# Fitting an antibody Fv to a charged site on a DUF2093 protein

This site on a DUF2093 domain-containing protein poses a mixed chemical problem. A glycine-rich N-terminal loop interleaves acidic and basic side chains, while nearby strands add further charges and small nonpolar patches. A binder must accommodate both signs of charge at close range.

Target sequence: MNRFEGSGNREAKIRYLDGDFQIVLPGSHVTCATSGKLIPLDELRYWSVARQEPYADAEASFEGDKRAGILPNQRR

Starting Fv: VH: EVQLQQSGTVLARPGASVKMSCEASGYDFTYSDMHWVKQRPGQGLEWIGAIYPYDGETSYIQKFKGKAKLTAVTSTTSVYMELSSLTNEDSAVYYCTLEIGHMGLQYWGQGTLVTVSA VL: EIVLTQSPVTLSVTPGDSVSLSCRASRDVELDLHWFQQTSHESPRLLIKYAEILQSGIPSRFSGSGSGTDFTLSINSVETEDFGMYFCQQDFSLPITFGGGTKLEIK

Computed backbone of the complex, before any changes:
Amino acid sequence: MNRFEGSGNREAKIRYLDGDFQIVLPGSHVTCATSGKLIPLDELRYWSVARQEPYADAEASFEGDKRAGILPNQRR
Amino acid sequence: EVQLQQSGTVLARPGASVKMSCEASGYDFTYSDMHWVKQRPGQGLEWIGAIYPYDGETSYIQKFKGKAKLTAVTSTTSVYMELSSLTNEDSAVYYCTLEIGHMGLQYWGQGTLVTVSA
Amino acid sequence: EIVLTQSPVTLSVTPGDSVSLSCRASRDVELDLHWFQQTSHESPRLLIKYAEILQSGIPSRFSGSGSGTDFTLSINSVETEDFGMYFCQQDFSLPITFGGGTKLEIK
């Protein structure tokens, strides 16, 4: 895997897991899937394993669940 | 609210050059690659190349090296593609498309139609 | 350059039928295979990323499977809005390439 690799200002490619994540391609940040906000890797706390998406904060994570139809009070 | 707005239809003569634009908004333009894709009428999709606005680094598929030239202007969050030495084979719709965060080419411009005729 | 071969070229079905579209890569692309839909006069629309992850807003009747060189897009109970072109795309290595497409049309 070598596409767009190794730039100091390039986005990391991450594999999201339950409780952790693995760096597939190095980078300084990821991009919040719902807000578009850049998230430094050392500040990354929220993500969806099923959607493989990071989120900037709890509100963004909630918005991600809402768009996917997974909210606690919604029928699927 | 990611939006990619492309410039309008171009009529060109063989041997000329055309320069088209893709104006981007709603995301951090500097740190996302912008891609360009060609589609001839009734045909499939063909990747041309991409540009990284931060440093202007480009990549092209071999057949478009020397044919297409990508540039980026951060102050207007715009990418430009110039096609040179036009022939009838260049008559197509050209899309700019964007992948944010390794999440796939989710955002597409509306396309620019280029028609090359004598 | 990685060649993506889609089959069949055309698939004629009646609404309500379930279908599978095939994409075969000339080399191992791991999971870096994505699916697009294109209806007449519109830009391509991302359906599935990384072989099996459904994009937000895409109906659950669409699904993807496969890895390596053989990939499948499945549509469970085709609806009238599903008719159009379907393309697979890889970004495992540059250059990015697309398959030739499968046309899903009404019988």
């Amino acid at each position: 895997m070598n596409r767009f690799e190794g730039s100091g200002n390039r986005e990391a490619k991450i594999r999201y897991l339950d409780g952790d994540f693995q760096i597939v391609l190095p980078g300084s940040h990821v991009t919040c899937a719902t807000s578009g906000k850049l998230i430094p890797l050392d500040e990354l706390r929220y993500w969806s394993v099923a959607r493989q998406e990071p989120y900037a904060d709890a509100e963004a994570s909630f918005e991600g669940d809402k768009r996917a139809g997974i909210l606690p009070n919604q029928r699927r | 609210e990611v939006q990619l707005q492309q410039s309008g239809t171009v009529l060109a003569r063989p041997g000329a050059s055309v320069k088209m634009s893709c104006e981007a908004s709603g995301y951090d333009f500097t740190y996302s690659d912008m891609h360009w894709v060609k589609q001839r009428p009734g045909q499939g999709l063909e990747w041309i190349g991409a540009i990284y606005p931060y440093d202007g680094e480009t990549s092209y598929i071999q057949k478009f090296k020397g044919k297409a030239k990508l540039t980026a202007v951060t102050s207007t969050t715009s990418v430009y593609m110039e096609l040179s030495s036009l022939t009838n084979e260049d008559s197509a719709v050209y899309y700019c498309t964007l992948e944010i965060g390794h999440m796939g080419l989710q955002y597409w411009g509306q396309g620019t139609l280029v028609t090359v005729s004598a | 350059e990685i060649v993506l071969t889609q089959s069949p070229v055309t698939l004629s079905v009646t609404p309500g039928d379930s279908v599978s579209l095939s994409c075969r890569a000339s080399r191992d692309v791991e999971l870096d295979l994505h699916w697009f839909q294109q209806t007449s006069h519109e830009s391509p629309r991302l359906l599935i990323k990384y072989a099996e992850i459904l994009q937000s807003g895409i109906p659950s009747r669409f699904s993807g499977s496969g890895s390596g060189t053989d990939f499948t897009l499945s549509i469970n109970s085709v609806e009238t809005e599903d008719f159009g072109m379907y393309f697979c795309q890889q970004d495992f290595s540059l250059p990015i390439t697309f398959g030739g497409g499968t046309k899903l049309e009404i019988k």

All structures and outcomes here are computed, and none has been checked by experiment. Binder residues are marked HC (heavy chain) or LC (light chain), and unmarked residues belong to the target. Numbering is sequential along each chain. Each variant is built on the current lead, the best design so far, and compared with it.

## HC Glu57→Lys

In the starting design, HC Glu57 of CDR-H2 forms a salt bridge with Arg10. With lysine here, predicted binding improves, and the variant becomes the current lead.

The lysine only grazes Glu5, Gly6 and Ser7. Since a salt bridge is given up, the gain may come from removing an acid near Glu5.

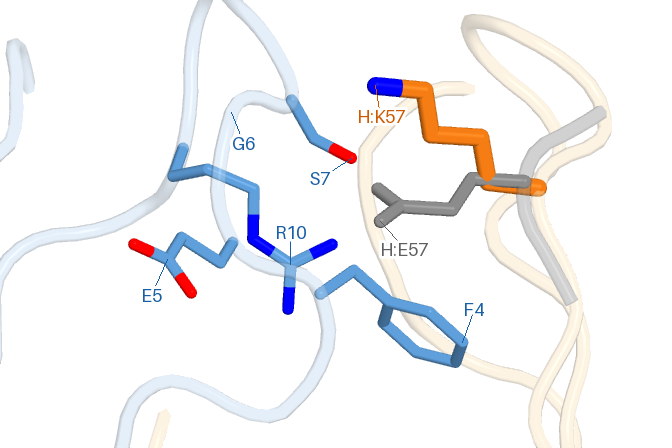
HC Glu57→Lys beside target Glu5, Gly6, Ser7 and Arg10, with the old side chain gray, the new one orange and target residues blue. Throughout, dashed lines are the polar contacts of just the one model drawn; the discussion ignores those that don't recur across predictions.

## HC Ala50→Lys

HC Ala50, also in CDR-H2, rests against Phe4. The lysine form is predicted to perform worse than the current lead and is dropped.

The pose shifts, and the new positive charge lies close to Arg10. Repulsion and added bulk are both plausible causes.

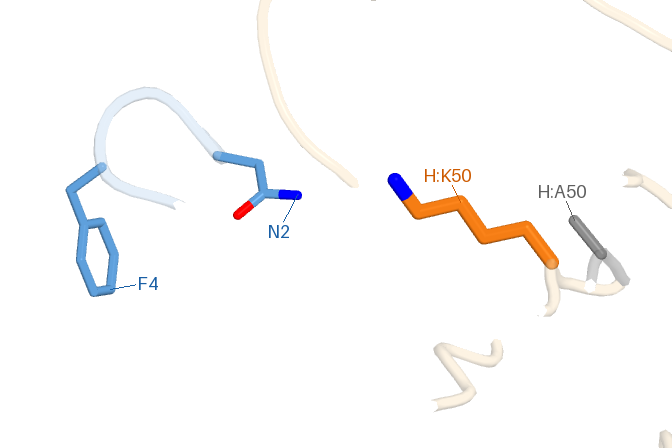
HC Ala50→Lys with target Asn2 and Phe4.

## HC Met103→Gln

HC Met103 in CDR-H3 contacts Ala33. Predicted affinity after the change to glutamine is improved, so the substitution is carried forward.

The glutamine hydrogen-bonds to the backbone of Gln52. An amide of similar length probably suits this spot because it can engage a polar group that methionine leaves unused.

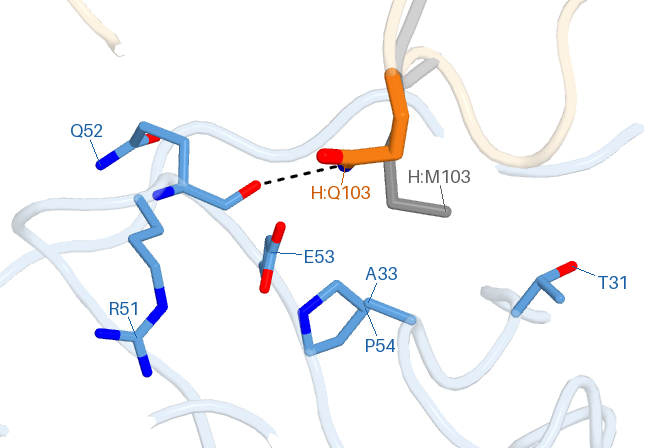
HC Met103→Gln with target Ala33, Arg51, Gln52 and Glu53.

## HC Asp33→Glu and LC Asp91→Arg

HC Asp33 in CDR-H1 touches Phe4 and pairs with Arg10, while LC Asp91 in CDR-L3 shares a backbone hydrogen bond with Met1. Placed in the current lead, the two substitutions shift predicted binding very unfavorably and are discarded.

No reliable pose emerges. Reversing a charge near the target's basic N-terminus could be costly, but the two effects cannot be separated.

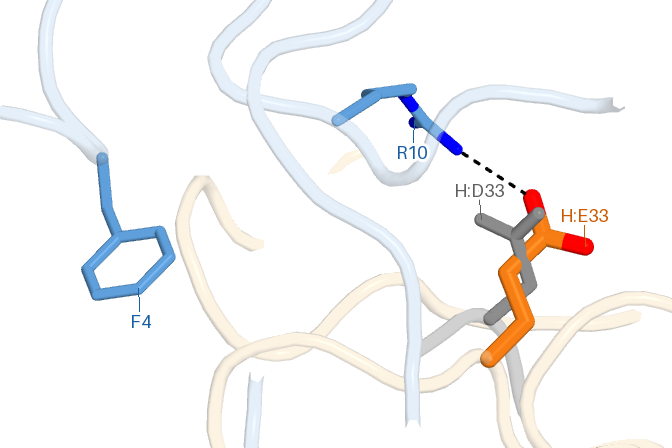
HC Asp33→Glu with target Phe4 and Arg10.

## HC Tyr52→Asp

HC Tyr52 in CDR-H2 lies against Phe4, Ser7 and Arg10 and hydrogen-bonds to the backbone of Gly8 and Asn9. Swapping in aspartate severely impairs modelled binding, and the tyrosine stays.

Aspartate merely brushes Phe4 and Ser7. HC Tyr31 gains contact with Leu38, but the HC Asp33 bridge to Arg10 disappears, as do the HC Tyr54 contacts with Gly8 and Asn9. The ring seems to hold the target loop in place for its neighbors.

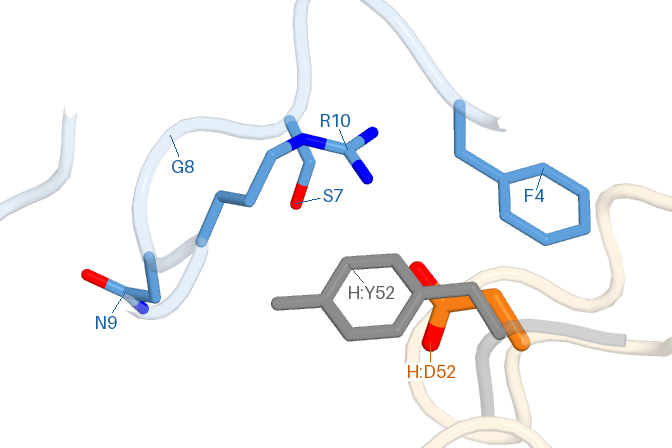
HC Tyr52→Asp with target Phe4, Ser7, Gly8, Asn9 and Arg10.

## HC Asp55→Thr

HC Asp55 in CDR-H2 hydrogen-bonds to Ser7. With threonine, predicted binding goes down sharply, so the aspartate is retained.

The complex cannot be modelled with confidence. A branched, neutral side chain may fail to replace the carboxylate's bond or may reshape CDR-H2, though both ideas are conjecture.

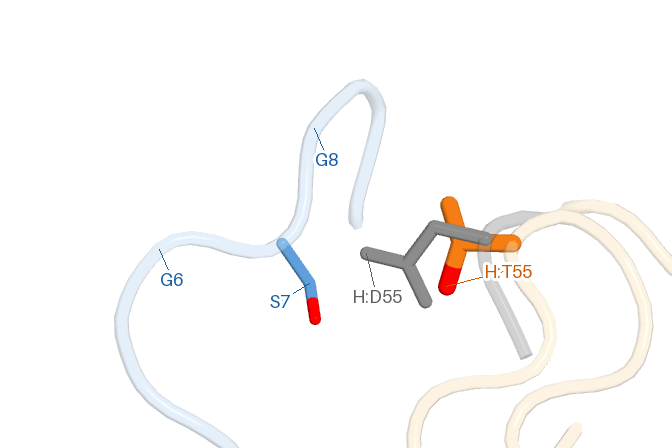
HC Asp55→Thr, laid onto the earlier design's pose, with target Gly6, Ser7 and Gly8.

## HC Lys57→Gln

In the current lead, HC Lys57 hydrogen-bonds to the backbone of Glu5. With glutamine, predicted binding is essentially unaffected, and the lysine stays.

Glutamine bonds to Ser7 instead. Because a neutral residue does about as well, the earlier gain probably owes more to losing the acid than to adding a positive charge.

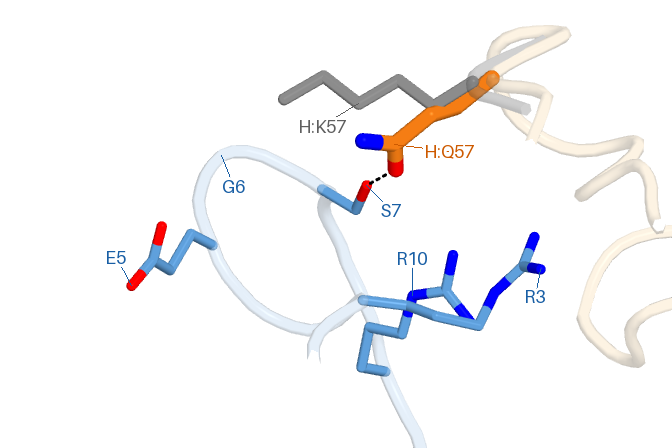
HC Lys57→Gln with target Glu5, Gly6, Ser7 and Arg10.

## HC Tyr54→Arg and LC Phe92→Met

HC Tyr54 in CDR-H2 covers Gly8 and Asn9, and LC Phe92 in CDR-L3 makes a backbone hydrogen bond with Met1. This variant is predicted to perform worse than the current lead and is set aside.

The arginine only skims Asn9, and the methionine Asn2. New contacts form with Arg3 and Leu38, but HC Tyr31 loses Asn9 and HC Tyr52 loses Ser7 and Gly8. A looser hold on the loop is a likely cause, although neither substitution is isolated.

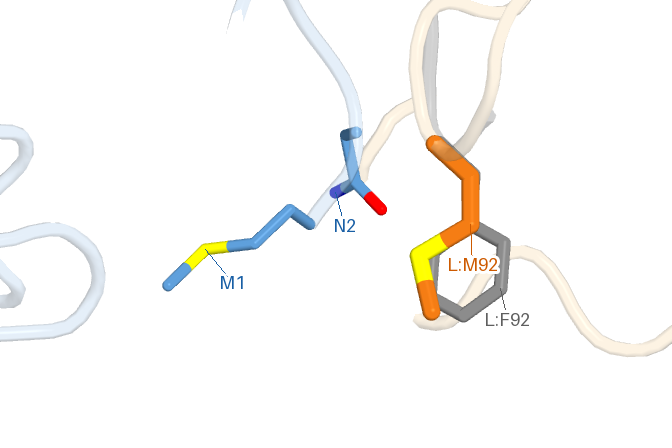
LC Phe92→Met with target Met1 and Asn2.

## HC Asp33→Tyr and HC Ile100→Leu

HC Asp33 engages Phe4 and Arg10, while HC Ile100 in CDR-H3 sits against Thr31. Predicted affinity after both substitutions is greatly reduced, and neither is kept.

Leucine preserves the Thr31 contact and adds Gly36. Tyrosine still meets Phe4 but cannot form the Arg10 salt bridge, and neighboring contacts with Gly8 and Asn9 vanish. The missing acid is the more obvious suspect, but leucine may contribute.

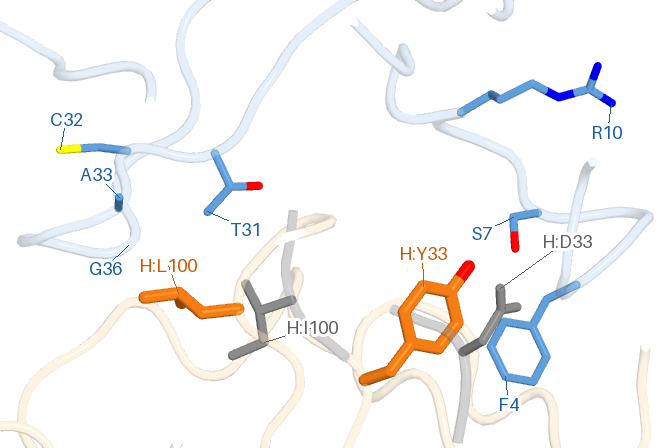
HC Asp33→Tyr and HC Ile100→Leu with target Phe4, Arg10, Thr31 and Gly36.

## HC Asp28→Glu

HC Asp28 in CDR-H1 has only glancing contact with Leu38. Glutamate leaves predicted binding about where it was and is not adopted.

The longer acid remains just as peripheral. HC Tyr31 reaches Leu38 and HC Lys57 bonds to the Gly6 backbone, with no evident benefit.

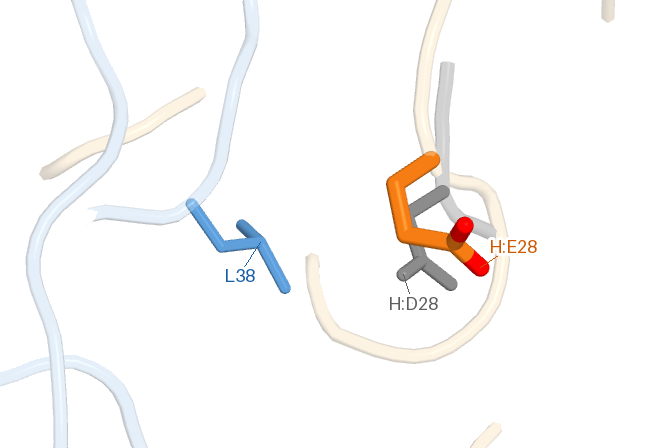
HC Asp28→Glu with target Leu38.

## HC Asp28→Asn

This substitution removes the charge from the same residue at the fringe of Leu38. Swapping in asparagine does not appreciably alter modelled binding, so the current lead stands.

The contact is still marginal, suggesting that charge matters little here.

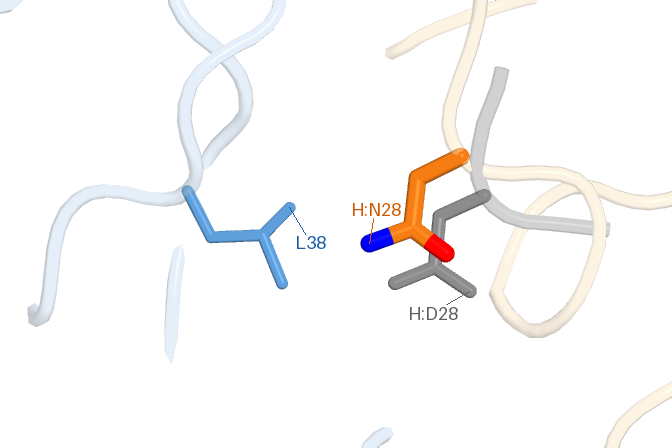
HC Asp28→Asn with target Leu38.

## HC Asp33→Glu and HC Tyr54→Val

HC Asp33 meets Phe4 and Arg10, and HC Tyr54 lies over Gly8 and Asn9. With both replaced, predicted binding goes down, and the variant is dropped.

Glutamate keeps Phe4 but pairs with Arg3 in place of Arg10. Valine finds no stable contact, and HC Tyr52 loses Ser7 and Gly8. Gains at Arg3, His29 and Leu38 apparently fail to offset the weaker grip on the loop, for which either substitution could be responsible.

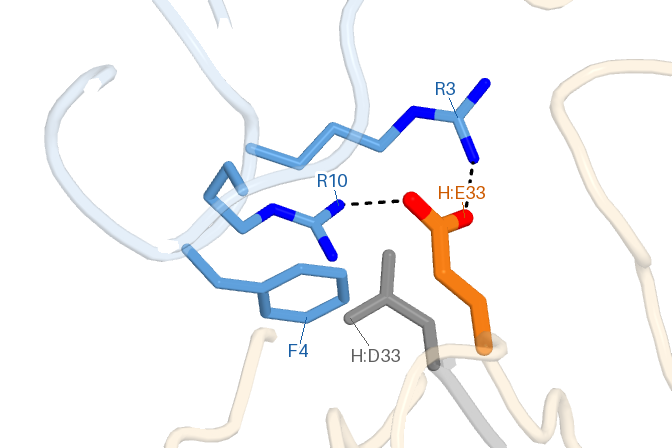
HC Asp33→Glu with target Arg3, Phe4 and Arg10.

## HC His102→Trp and LC Ser56→Asn

HC His102 in CDR-H3 touches Lys13 and hydrogen-bonds to the backbone of Glu11 and Ala12. LC Ser56 in CDR-L2 bonds to the backbone of Arg67. With this pair, predicted binding improves, and the variant becomes the current lead.

Tryptophan keeps the Glu11 bond and spreads across Arg3, Glu11, Lys13 and Leu25. Asparagine rests against Arg67 without the former hydrogen bond. Arg3 also gains a hydrogen bond from HC His35, a salt bridge with HC Glu99 and contact with LC Leu94. The larger ring plausibly helps by covering the nonpolar parts of long side chains, but its share of the gain is untested.

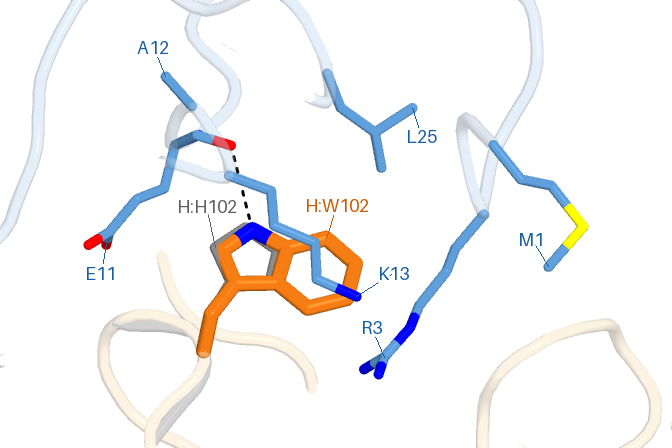
HC His102→Trp with target Arg3, Glu11, Ala12, Lys13 and Leu25.

## LC Ile53→Asp

LC Ile53 in CDR-L2 nestles against Arg51 and Gln52. The aspartate form is predicted to perform far worse than the current lead and is discarded.

Despite the nearby arginine, aspartate makes no lasting contact. Framework residue LC Lys49 loses its bonds to the Arg51 backbone and Glu53, and HC His35 releases Arg3, though HC Trp102 gains a bond to Ala12. This patch appears to need nonpolar contact more than an opposite charge.

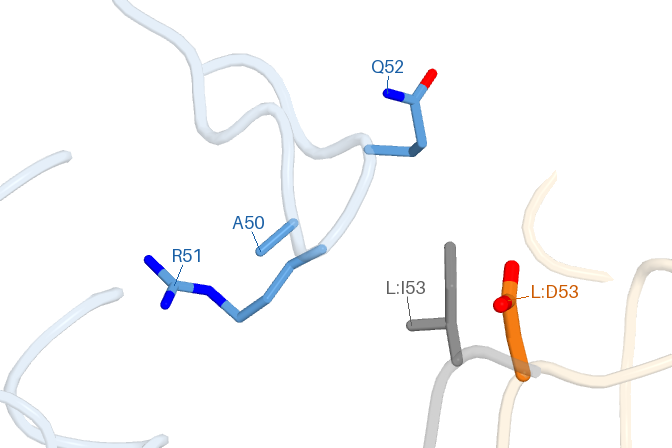
LC Ile53→Asp with target Ala50, Arg51 and Gln52.

## HC Tyr52→Val

HC Tyr52 still spans Phe4, Ser7 and Arg10 while bonding to the Gly8 and Asn9 backbone. Predicted affinity with valine is reduced, and the tyrosine remains.

Valine retains only Phe4. The HC Asp33 bridge to Arg10 goes again, along with neighboring contacts to Gly8 and Asn9. Both replacements tried here suggest that the loop needs tyrosine's reach and hydrogen bonding.

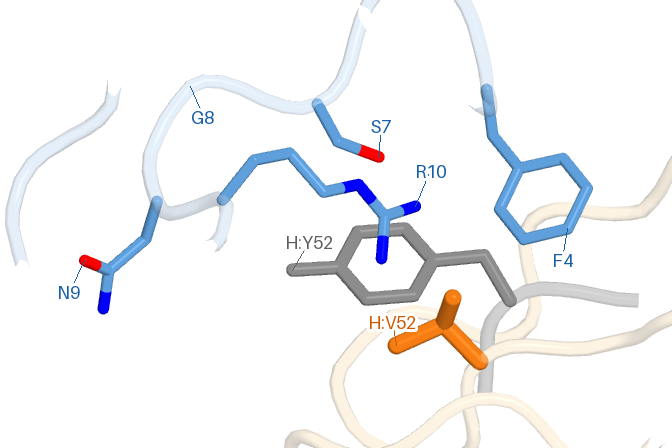
HC Tyr52→Val with target Phe4, Ser7, Gly8, Asn9 and Arg10.

## HC Ser59→Asp and HC Gly101→Leu

HC Ser59 in CDR-H2 contacts Phe4, and HC Gly101 in CDR-H3 lightly touches Glu11 and Thr31. Together, these substitutions shift predicted binding very unfavorably, and neither is kept.

The Fv adopts a different pose, with leucine against Gln52 and aspartate lacking any steady partner. Either a charge beside Phe4 or bulk in place of glycine could disrupt the original fit.

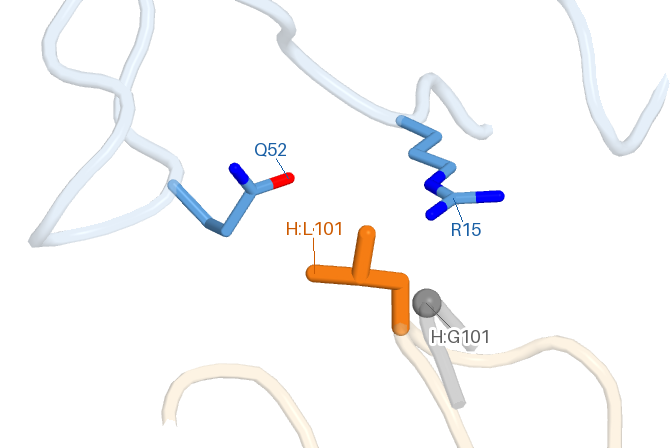
HC Gly101→Leu, with the old binder laid onto the new pose, beside target Arg15 and Gln52.

## The resulting design

The best design carries HC Glu57→Lys, HC His102→Trp, HC Met103→Gln and LC Ser56→Asn. It is predicted to bind far better than the starting Fv, with a confidently modelled interface.

Final Fv: VH: EVQLQQSGTVLARPGASVKMSCEASGYDFTYSDMHWVKQRPGQGLEWIGAIYPYDGKTSYIQKFKGKAKLTAVTSTTSVYMELSSLTNEDSAVYYCTLEIGWQGLQYWGQGTLVTVSA VL: EIVLTQSPVTLSVTPGDSVSLSCRASRDVELDLHWFQQTSHESPRLLIKYAEILQNGIPSRFSGSGSGTDFTLSINSVETEDFGMYFCQQDFSLPITFGGGTKLEIK

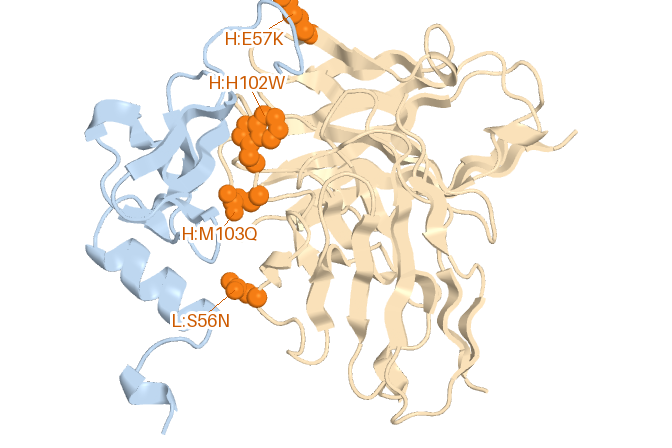
The final complex, with the target pale blue, the binder pale orange and side chains that differ from the start as orange spheres.

## What this target wants

The predictions favor a firm hold on the loop from Phe4 to Arg10, with tyrosine at HC 52 and aspartate at HC 55. HC Asp33 and HC Tyr54 also look worth preserving, although they are only ever changed alongside other residues. In the final model, HC Asp33, HC Glu99 and LC Asp91 pair with Arg3, HC Asp33 also bridges to Arg10, and LC Asp32 pairs with Lys13.

Elsewhere, the models favor lysine or glutamine at HC 57, an amide at HC 103 for the Gln52 backbone, and nonpolar isoleucine at LC 53. Tryptophan at HC 102 is favored in combination with LC Asn56. HC 28 tolerates either acid or asparagine.

The predictions argue against lysine at HC 50, smaller side chains at HC 52, and the pairing of HC Asp59 with HC Leu101. They also warn against choosing an acid simply because an arginine is near, since glutamate at HC 57 and aspartate at HC 52 or LC 53 all fare worse than the alternatives kept.